We start from a 122-residue nanobody, set against two helices and a short strand of a bacterial toxin.

The toxin, our target: MSGYQLLPAAVRDVESIWDYIERNWGVKQAEAYLRQIQHAIESVAEHSDFGKRRADIAPVYYSIAVGSHVVFFRIEDGIVVVRVLHQRMDPRAHKLL

The nanobody, our binder: QVQLQESGGGLVQAGGSLRLSCAASGTILIIKSTGWYRQAPGKERELVASIESTGGTNYADSVKGRFTISRDNAKNTVYLQMNSLKPEDTAVYYCAVRPRGSRRNSDGYLYWGQGTQVTVSS

Here is the predicted structure of the unmutated complex.
């Protein structure tokens, strides 16, 4: 068991991130960046206290920063990744709420 | 950088069922889609079923209504439920992962499992 999963919106976010990095810096950089995101998700799946609580978004939401992005997640029977947004994006404006 | 471990193959009588499993490990986020392929002796390898990371599925006409592909994201495992098996389904079945950035219709970029034999006796 991986201890985490991504909701459809998060999968689409990851796909968009891949497309952007791959287009600008190539496949190797995109792989490395997604690996970095995966490692951050795994870290909060193992130690949920590494995440920042985001009650400003919703009662059970958390985040962890990685590279230029922020992973937003819930803690249920493991980690459920809701979105992966660029750090300059306002999560409240992107309908996480 | 994706490793695949297949299981669930074997010998079964016509009309029977098997469930194949393909567990993925490594850099999971690069997976665009996962598919099951099969190759019978003397025939070309053919796509049986595929599932996109976003959930969309596709099936070969010869298996529609009998086979179901599904994914357990918590286990990073893709299943092929094969019902109403026929002798014509006898083949080596391969799990394959299409990474992001690969061409959709090119097999040269897939990560492959080792294959599992499915034999359907009459």

Every structure and every shift in binding here comes from computation, with nothing measured. Numbering runs sequentially along each chain, without an antibody scheme.

The binder's CDR1 loop makes most of the contact. Its backbone hydrogen-bonds to target Gln38, and Thr27 to target Arg35. Leu29 nestles among target Leu6, Leu34 and Ile37, Ile30 meets target Glu31 and Leu34, and Lys32 forms a salt bridge with target Glu15. From CDR3, Arg100 lies against target Glu15 and Trp18. This is our first baseline.

## Trial 1

Together, p.Arg100Lys and p.Gly101Arg give a predicted gain, and both enter the baseline. Lys100 keeps target Glu15 and Trp18 and also reaches Leu34, while position 101 goes from grazing that tryptophan to a backbone hydrogen bond with it. Either could be helping.

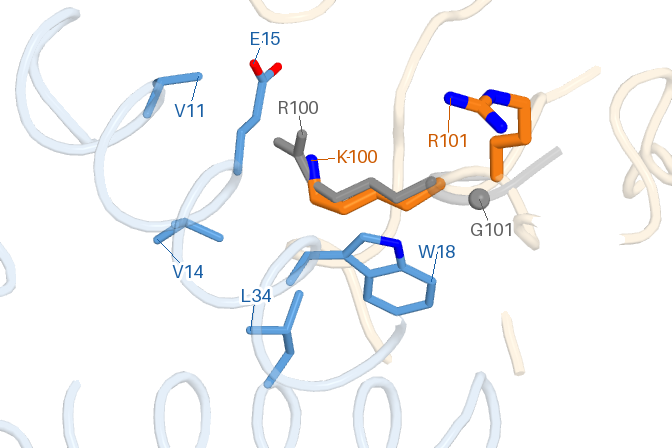
Here are p.Arg100Lys and p.Gly101Arg, old side chains gray and new orange, with target residues including Glu15, Trp18 and Leu34 in blue. Each close-up shows one of several predicted models, with close polar atoms joined by dashes; a bond that most other predictions lack is treated as absent in the text.

## Trial 2

With p.Ile28Lys and p.Ser102His, we get a large predicted loss. Ile28 has a backbone bond to target Gln38, and Ser102 only brushes target Glu22 and Val27. The variant cannot be placed reliably, so the cause stays open.

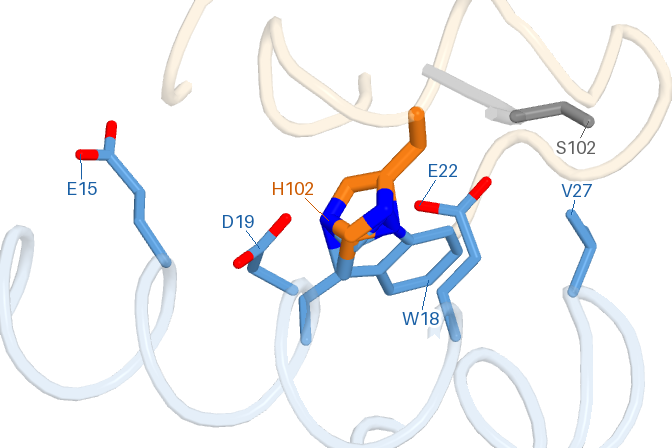
We see p.Ser102His near target Glu22 and Val27.

## Trial 3

The pair p.Arg101Ser and p.Leu110Ser is predicted to bind more tightly, and we keep both. Position 101 trades its backbone bond for packing against target Trp18 and Val27, perhaps an easier fit for a small residue. Position 110 makes no lasting contact either way.

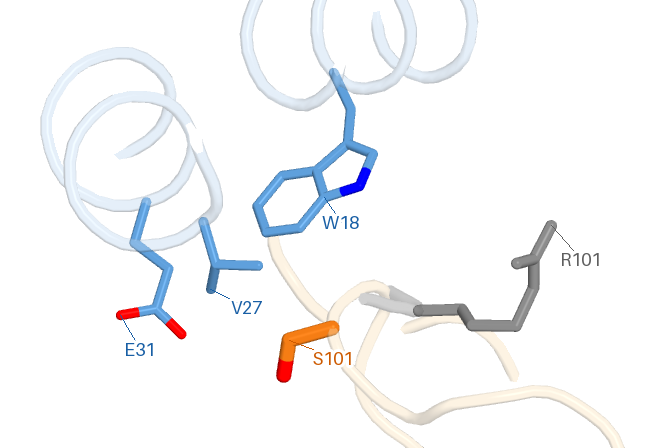
This is p.Arg101Ser beside target Trp18 and Val27.

## Trial 4

Combining p.Leu29Asp, p.Ile30Leu and p.Lys32His brings a large predicted loss. The binder shifts: Asp29 leaves the target's hydrophobic patch, Leu30 moves in, and His32 lacks the bridge to target Glu15. The cost of burying a carboxylate may drive the rearrangement.

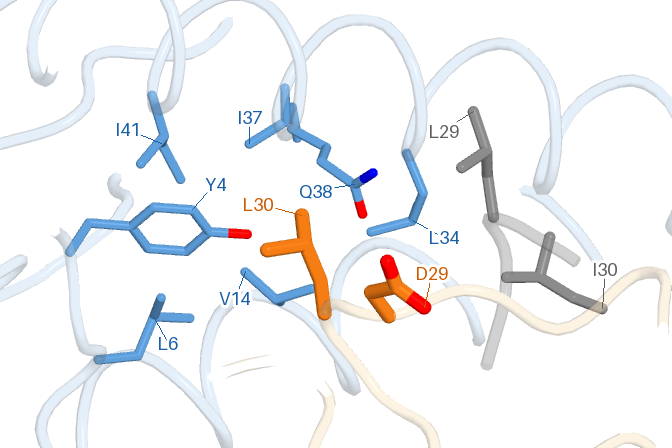
Mutations p.Leu29Asp and p.Ile30Leu appear near target Leu6, Ile37 and Gln38, with the old binder overlaid on the new pose.

## Trial 5

For p.Ile28Val, p.Ile30Leu and p.Lys32Arg, the result is a predicted gain and a new baseline. Val28 and Arg32 preserve their predecessors' bonds. Leu30 extends from target Leu34 to Trp18 and Glu31, and Lys100 gains a backbone bond to that tryptophan. This plausibly outweighs Leu29 slipping off target Leu34.

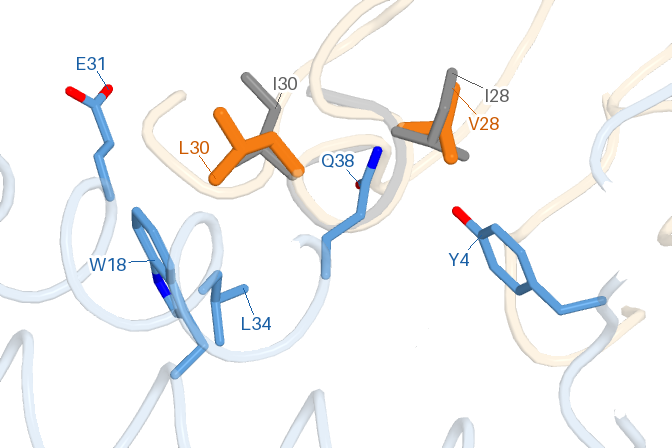
Here p.Ile30Leu and p.Ile28Val face target Trp18, Leu34 and Gln38.

## Trial 6

A variant with p.Leu29Ile, p.Arg32Tyr and p.Ser53Asn is predicted to bind far more weakly. No dependable structure emerges. In the baseline, Arg32 and Ser53 both engage target Glu15, so disturbing that pair is a reasonable suspect.

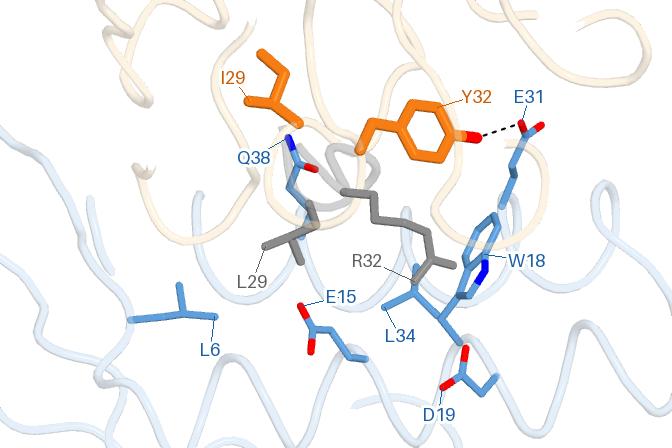
We see p.Leu29Ile and p.Arg32Tyr with target Leu6, Glu15 and Gln38.

## Trial 7

Introducing p.Thr27Trp, p.Leu29Ile and p.Ser102Ala yields a predicted gain, and all three carry forward. The broad Trp27 ring covers target Gln38 as well as Arg35, and Ile29 exchanges target Leu6 for Val14 and Leu34. Position 102 stays out of steady contact. Arg104 gains a salt bridge to target Asp19, though some contacts with target Trp18 and Val27 go.

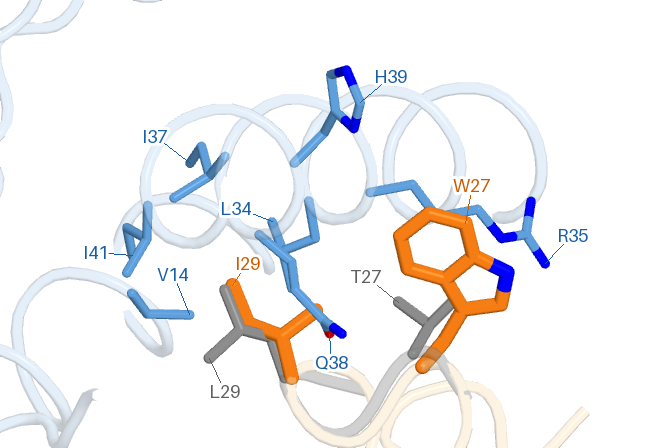
Shown are p.Leu29Ile and p.Thr27Trp against target Val14, Leu34, Arg35 and Gln38.

## Trial 8

From p.Leu30Ile and p.Ser101Asn comes a large predicted loss. Position 30 leaves target Glu31 and Leu34 for Trp18, and the binder's Arg104 bridge breaks. A new hydrogen bond from Asn101 to target Glu31 apparently cannot compensate.

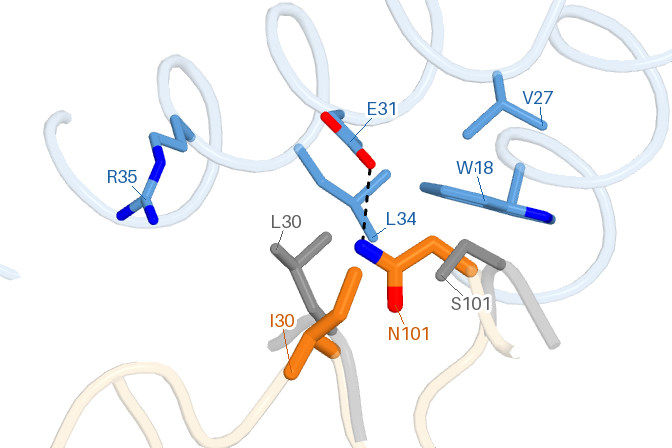
Here are p.Ser101Asn and p.Leu30Ile around target Trp18, Glu31 and Leu34.

## Trial 9

With p.Trp27Thr and p.Lys100Pro, the nanobody is predicted to bind much more weakly. Thr27 misses target Gln38. Pro100 holds target Trp18 but gives up Leu34 and the salt bridge that lysine now makes with Glu15, as we might expect of a short, uncharged ring.

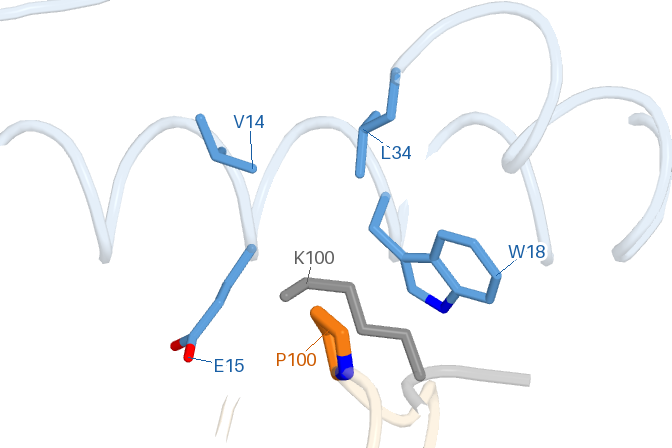
This is p.Lys100Pro beside target Glu15, Trp18 and Leu34.

## Trial 10

Pairing p.Leu30Tyr with p.Ser53Asn produces a large predicted loss. Tyr30 swaps target Leu34 for Trp18, and its bulk may explain why neighbouring Ile29 loses its backbone bond to target Gln38. Asn53 drops the bond to target Glu15, and the binder's Arg104 bridge goes too.

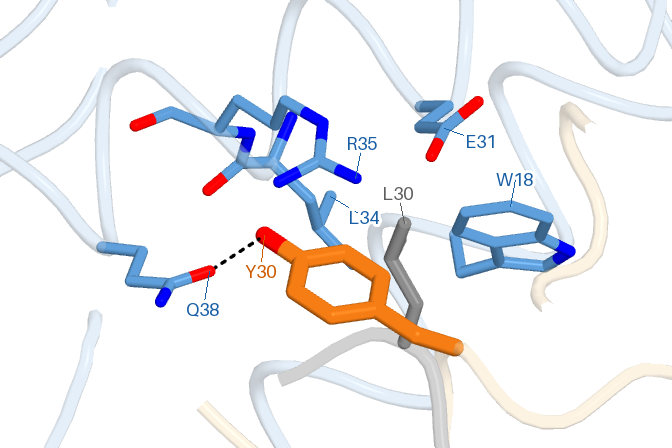
We see p.Leu30Tyr among target Trp18, Glu31 and Leu34.

## Trial 11

Mutations p.Gly26His, p.Lys100Asp and p.Ser101Ala amount to a large predicted loss. The binder's placement is uncertain, but Asp100 would put a negative charge where lysine pairs with target Glu15, suggesting repulsion.

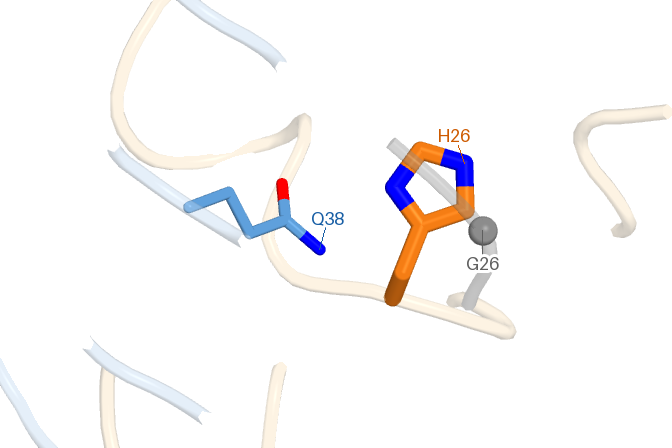
Here p.Gly26His appears near target Gln38, overlaid on the baseline pose.

## Trial 12

The combination p.Trp27His, p.Val28Leu and p.Ser101Arg is predicted to bind far more weakly. The original residues touch target Arg35, Gln38 and Trp18, but without a trustworthy new pose, contacts cannot tell us which change matters.

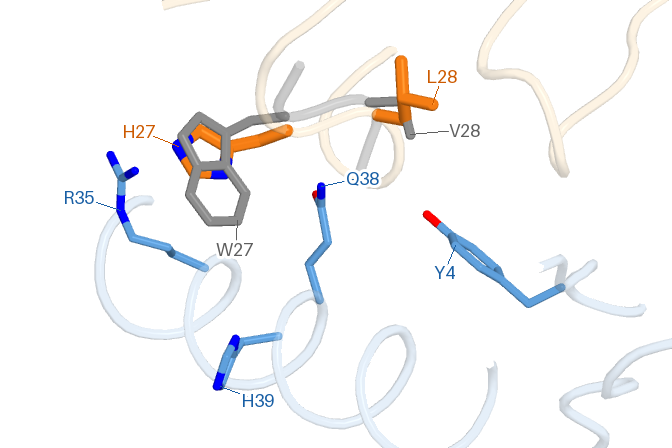
Shown are p.Trp27His and p.Val28Leu near target Arg35 and Gln38.

## Trial 13

Next, p.Trp27Asp and p.Lys100Val give a large predicted loss. Asp27 gains a salt bridge to target Arg35 but leaves Gln38. Val100 keeps only target Trp18, and Ser53 also releases target Glu15. The new charge pair seems a poor trade.

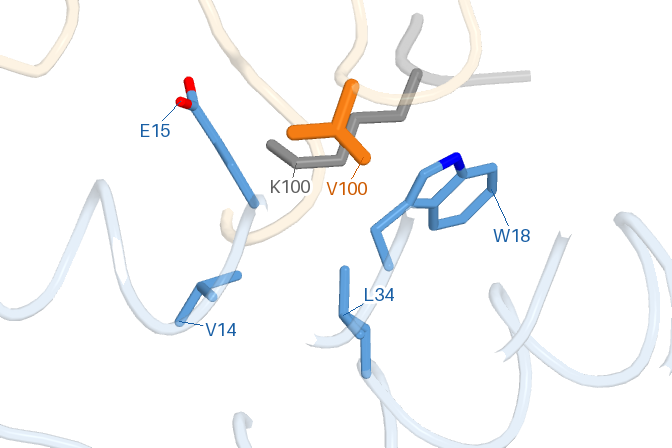
This is p.Lys100Val with target Glu15, Trp18 and Leu34.

## Trial 14

Reverting two positions, p.Trp27Thr and p.Ile29Leu, leads to a predicted loss. Thr27 hydrogen-bonds to target Arg35 but no longer covers Gln38, Leu29 returns to target Leu6 from Val14 and Leu34, and the binder's Arg104 bridge disappears. Since Ala102 remains, this supports the binder's Trp27 and Ile29 as a pair, without separating them.

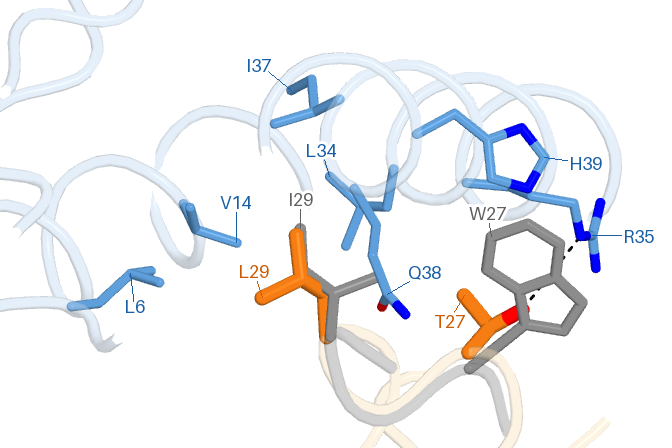
Here p.Ile29Leu and p.Trp27Thr face target Leu6, Val14, Arg35 and Gln38.

## Trial 15

Carrying p.Arg32Ala and p.Ser101Tyr, the design is predicted to bind much more weakly. We have no reliable pose, but alanine cannot bridge to target Glu15, and tyrosine may crowd target Trp18.

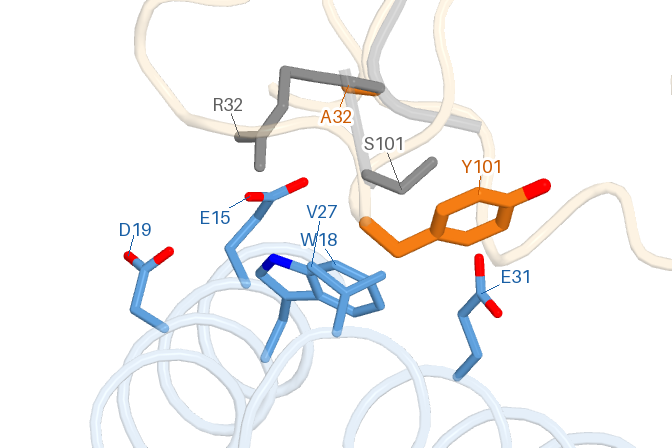
Overlaid on the baseline pose, p.Ser101Tyr and p.Arg32Ala appear with target Glu15 and Trp18.

## Trial 16

For p.Ile29Phe, p.Leu30Lys and p.Lys100Leu, we find a large predicted loss. All three original residues touch target Leu34. The new arrangement is unresolved, though added bulk, charge beside a hydrophobic patch and a missing partner for target Glu15 could each contribute.

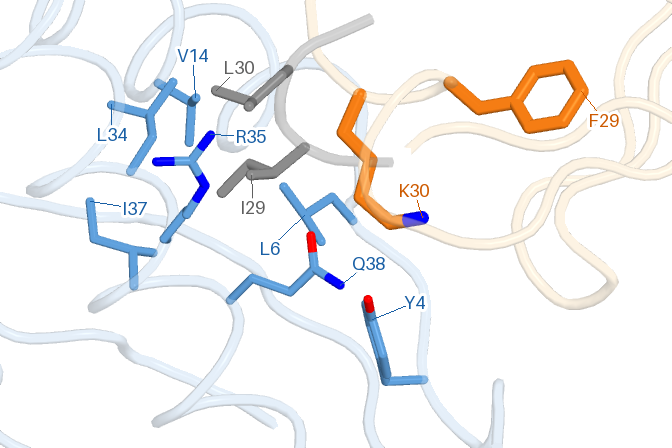
We see p.Ile29Phe and p.Leu30Lys on the baseline pose, near target Val14, Leu34 and Ile37.

## Trial 17

Making p.Gly26Tyr and p.Lys100Met results in a large predicted loss. Position 26 trades its backbone bond to target Gln38 for a hydrogen bond to Glu31. Met100 still lies against target Glu15 and Trp18, without the salt bridge or Leu34 contact, suggesting that length alone may not suffice.

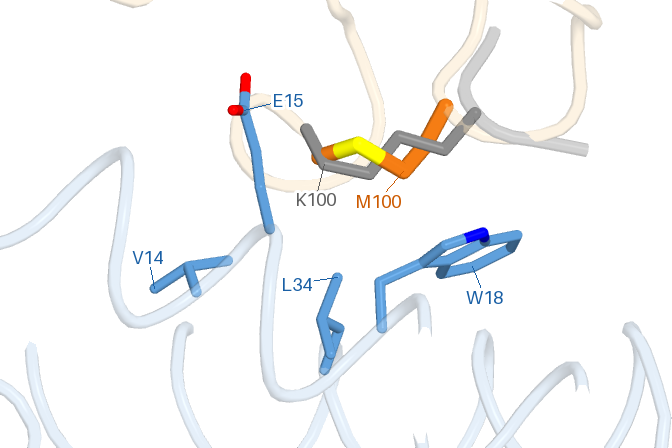
This is p.Lys100Met beside target Glu15 and Trp18.

## Trial 18

The set p.Gly26Gln, p.Trp27Phe and p.Ile29Lys is predicted to bind far more weakly. No convincing complex forms in the model. One likely difficulty is the charge of Lys29, where isoleucine sits among target Val14, Leu34 and Ile37.

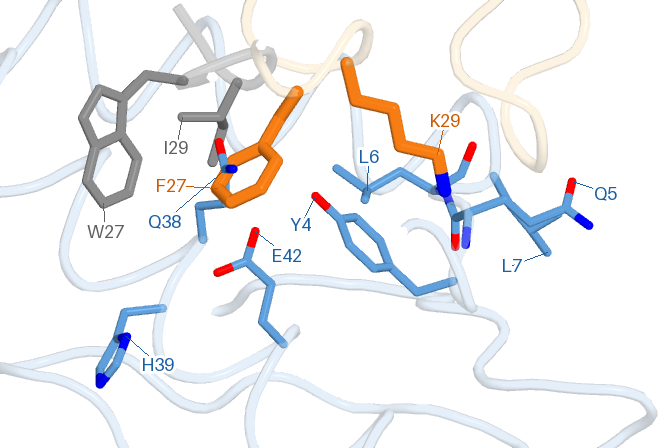
On the baseline pose, p.Trp27Phe and p.Ile29Lys appear near target Leu6, Gln38 and His39.

## What the target wants

The best design is the one from trial 7, a large predicted gain over the start, with a confidently modelled interface.

Its sequence: QVQLQESGGGLVQAGGSLRLSCAASGWVILIRSTGWYRQAPGKERELVASIESTGGTNYADSVKGRFTISRDNAKNTVYLQMNSLKPEDTAVYYCAVRPKSARRNSDGYSYWGQGTQVTVSS

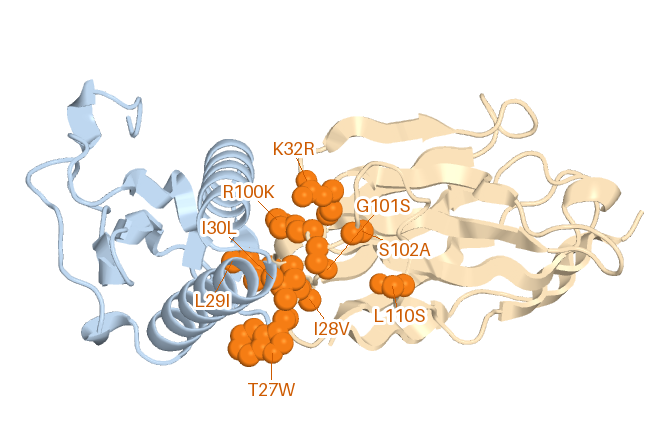
The whole complex shows the target in pale blue and the binder in pale orange, with side chains changed from the start as orange spheres.

Because mutations come in groups, our lessons about single positions are inferences. The predictions favor a CDR1 whose backbone at Gly26, Val28 and Ile29 holds target Gln38. They favor a broad aromatic at binder position 27 over target Arg35, and aliphatic side chains at 29 and 30, here isoleucine and leucine, around target Leu34.

On the other helix, they favor surrounding target Glu15 with positive charges at binder positions 32 and 100 and a serine at 53, while Arg104 pairs with target Asp19 and a small Ser101 rests on target Trp18. They argue against charged or aromatic residues at binder positions 29 and 30, bulky replacements for Gly26, and removing the positive charge at 32 or 100.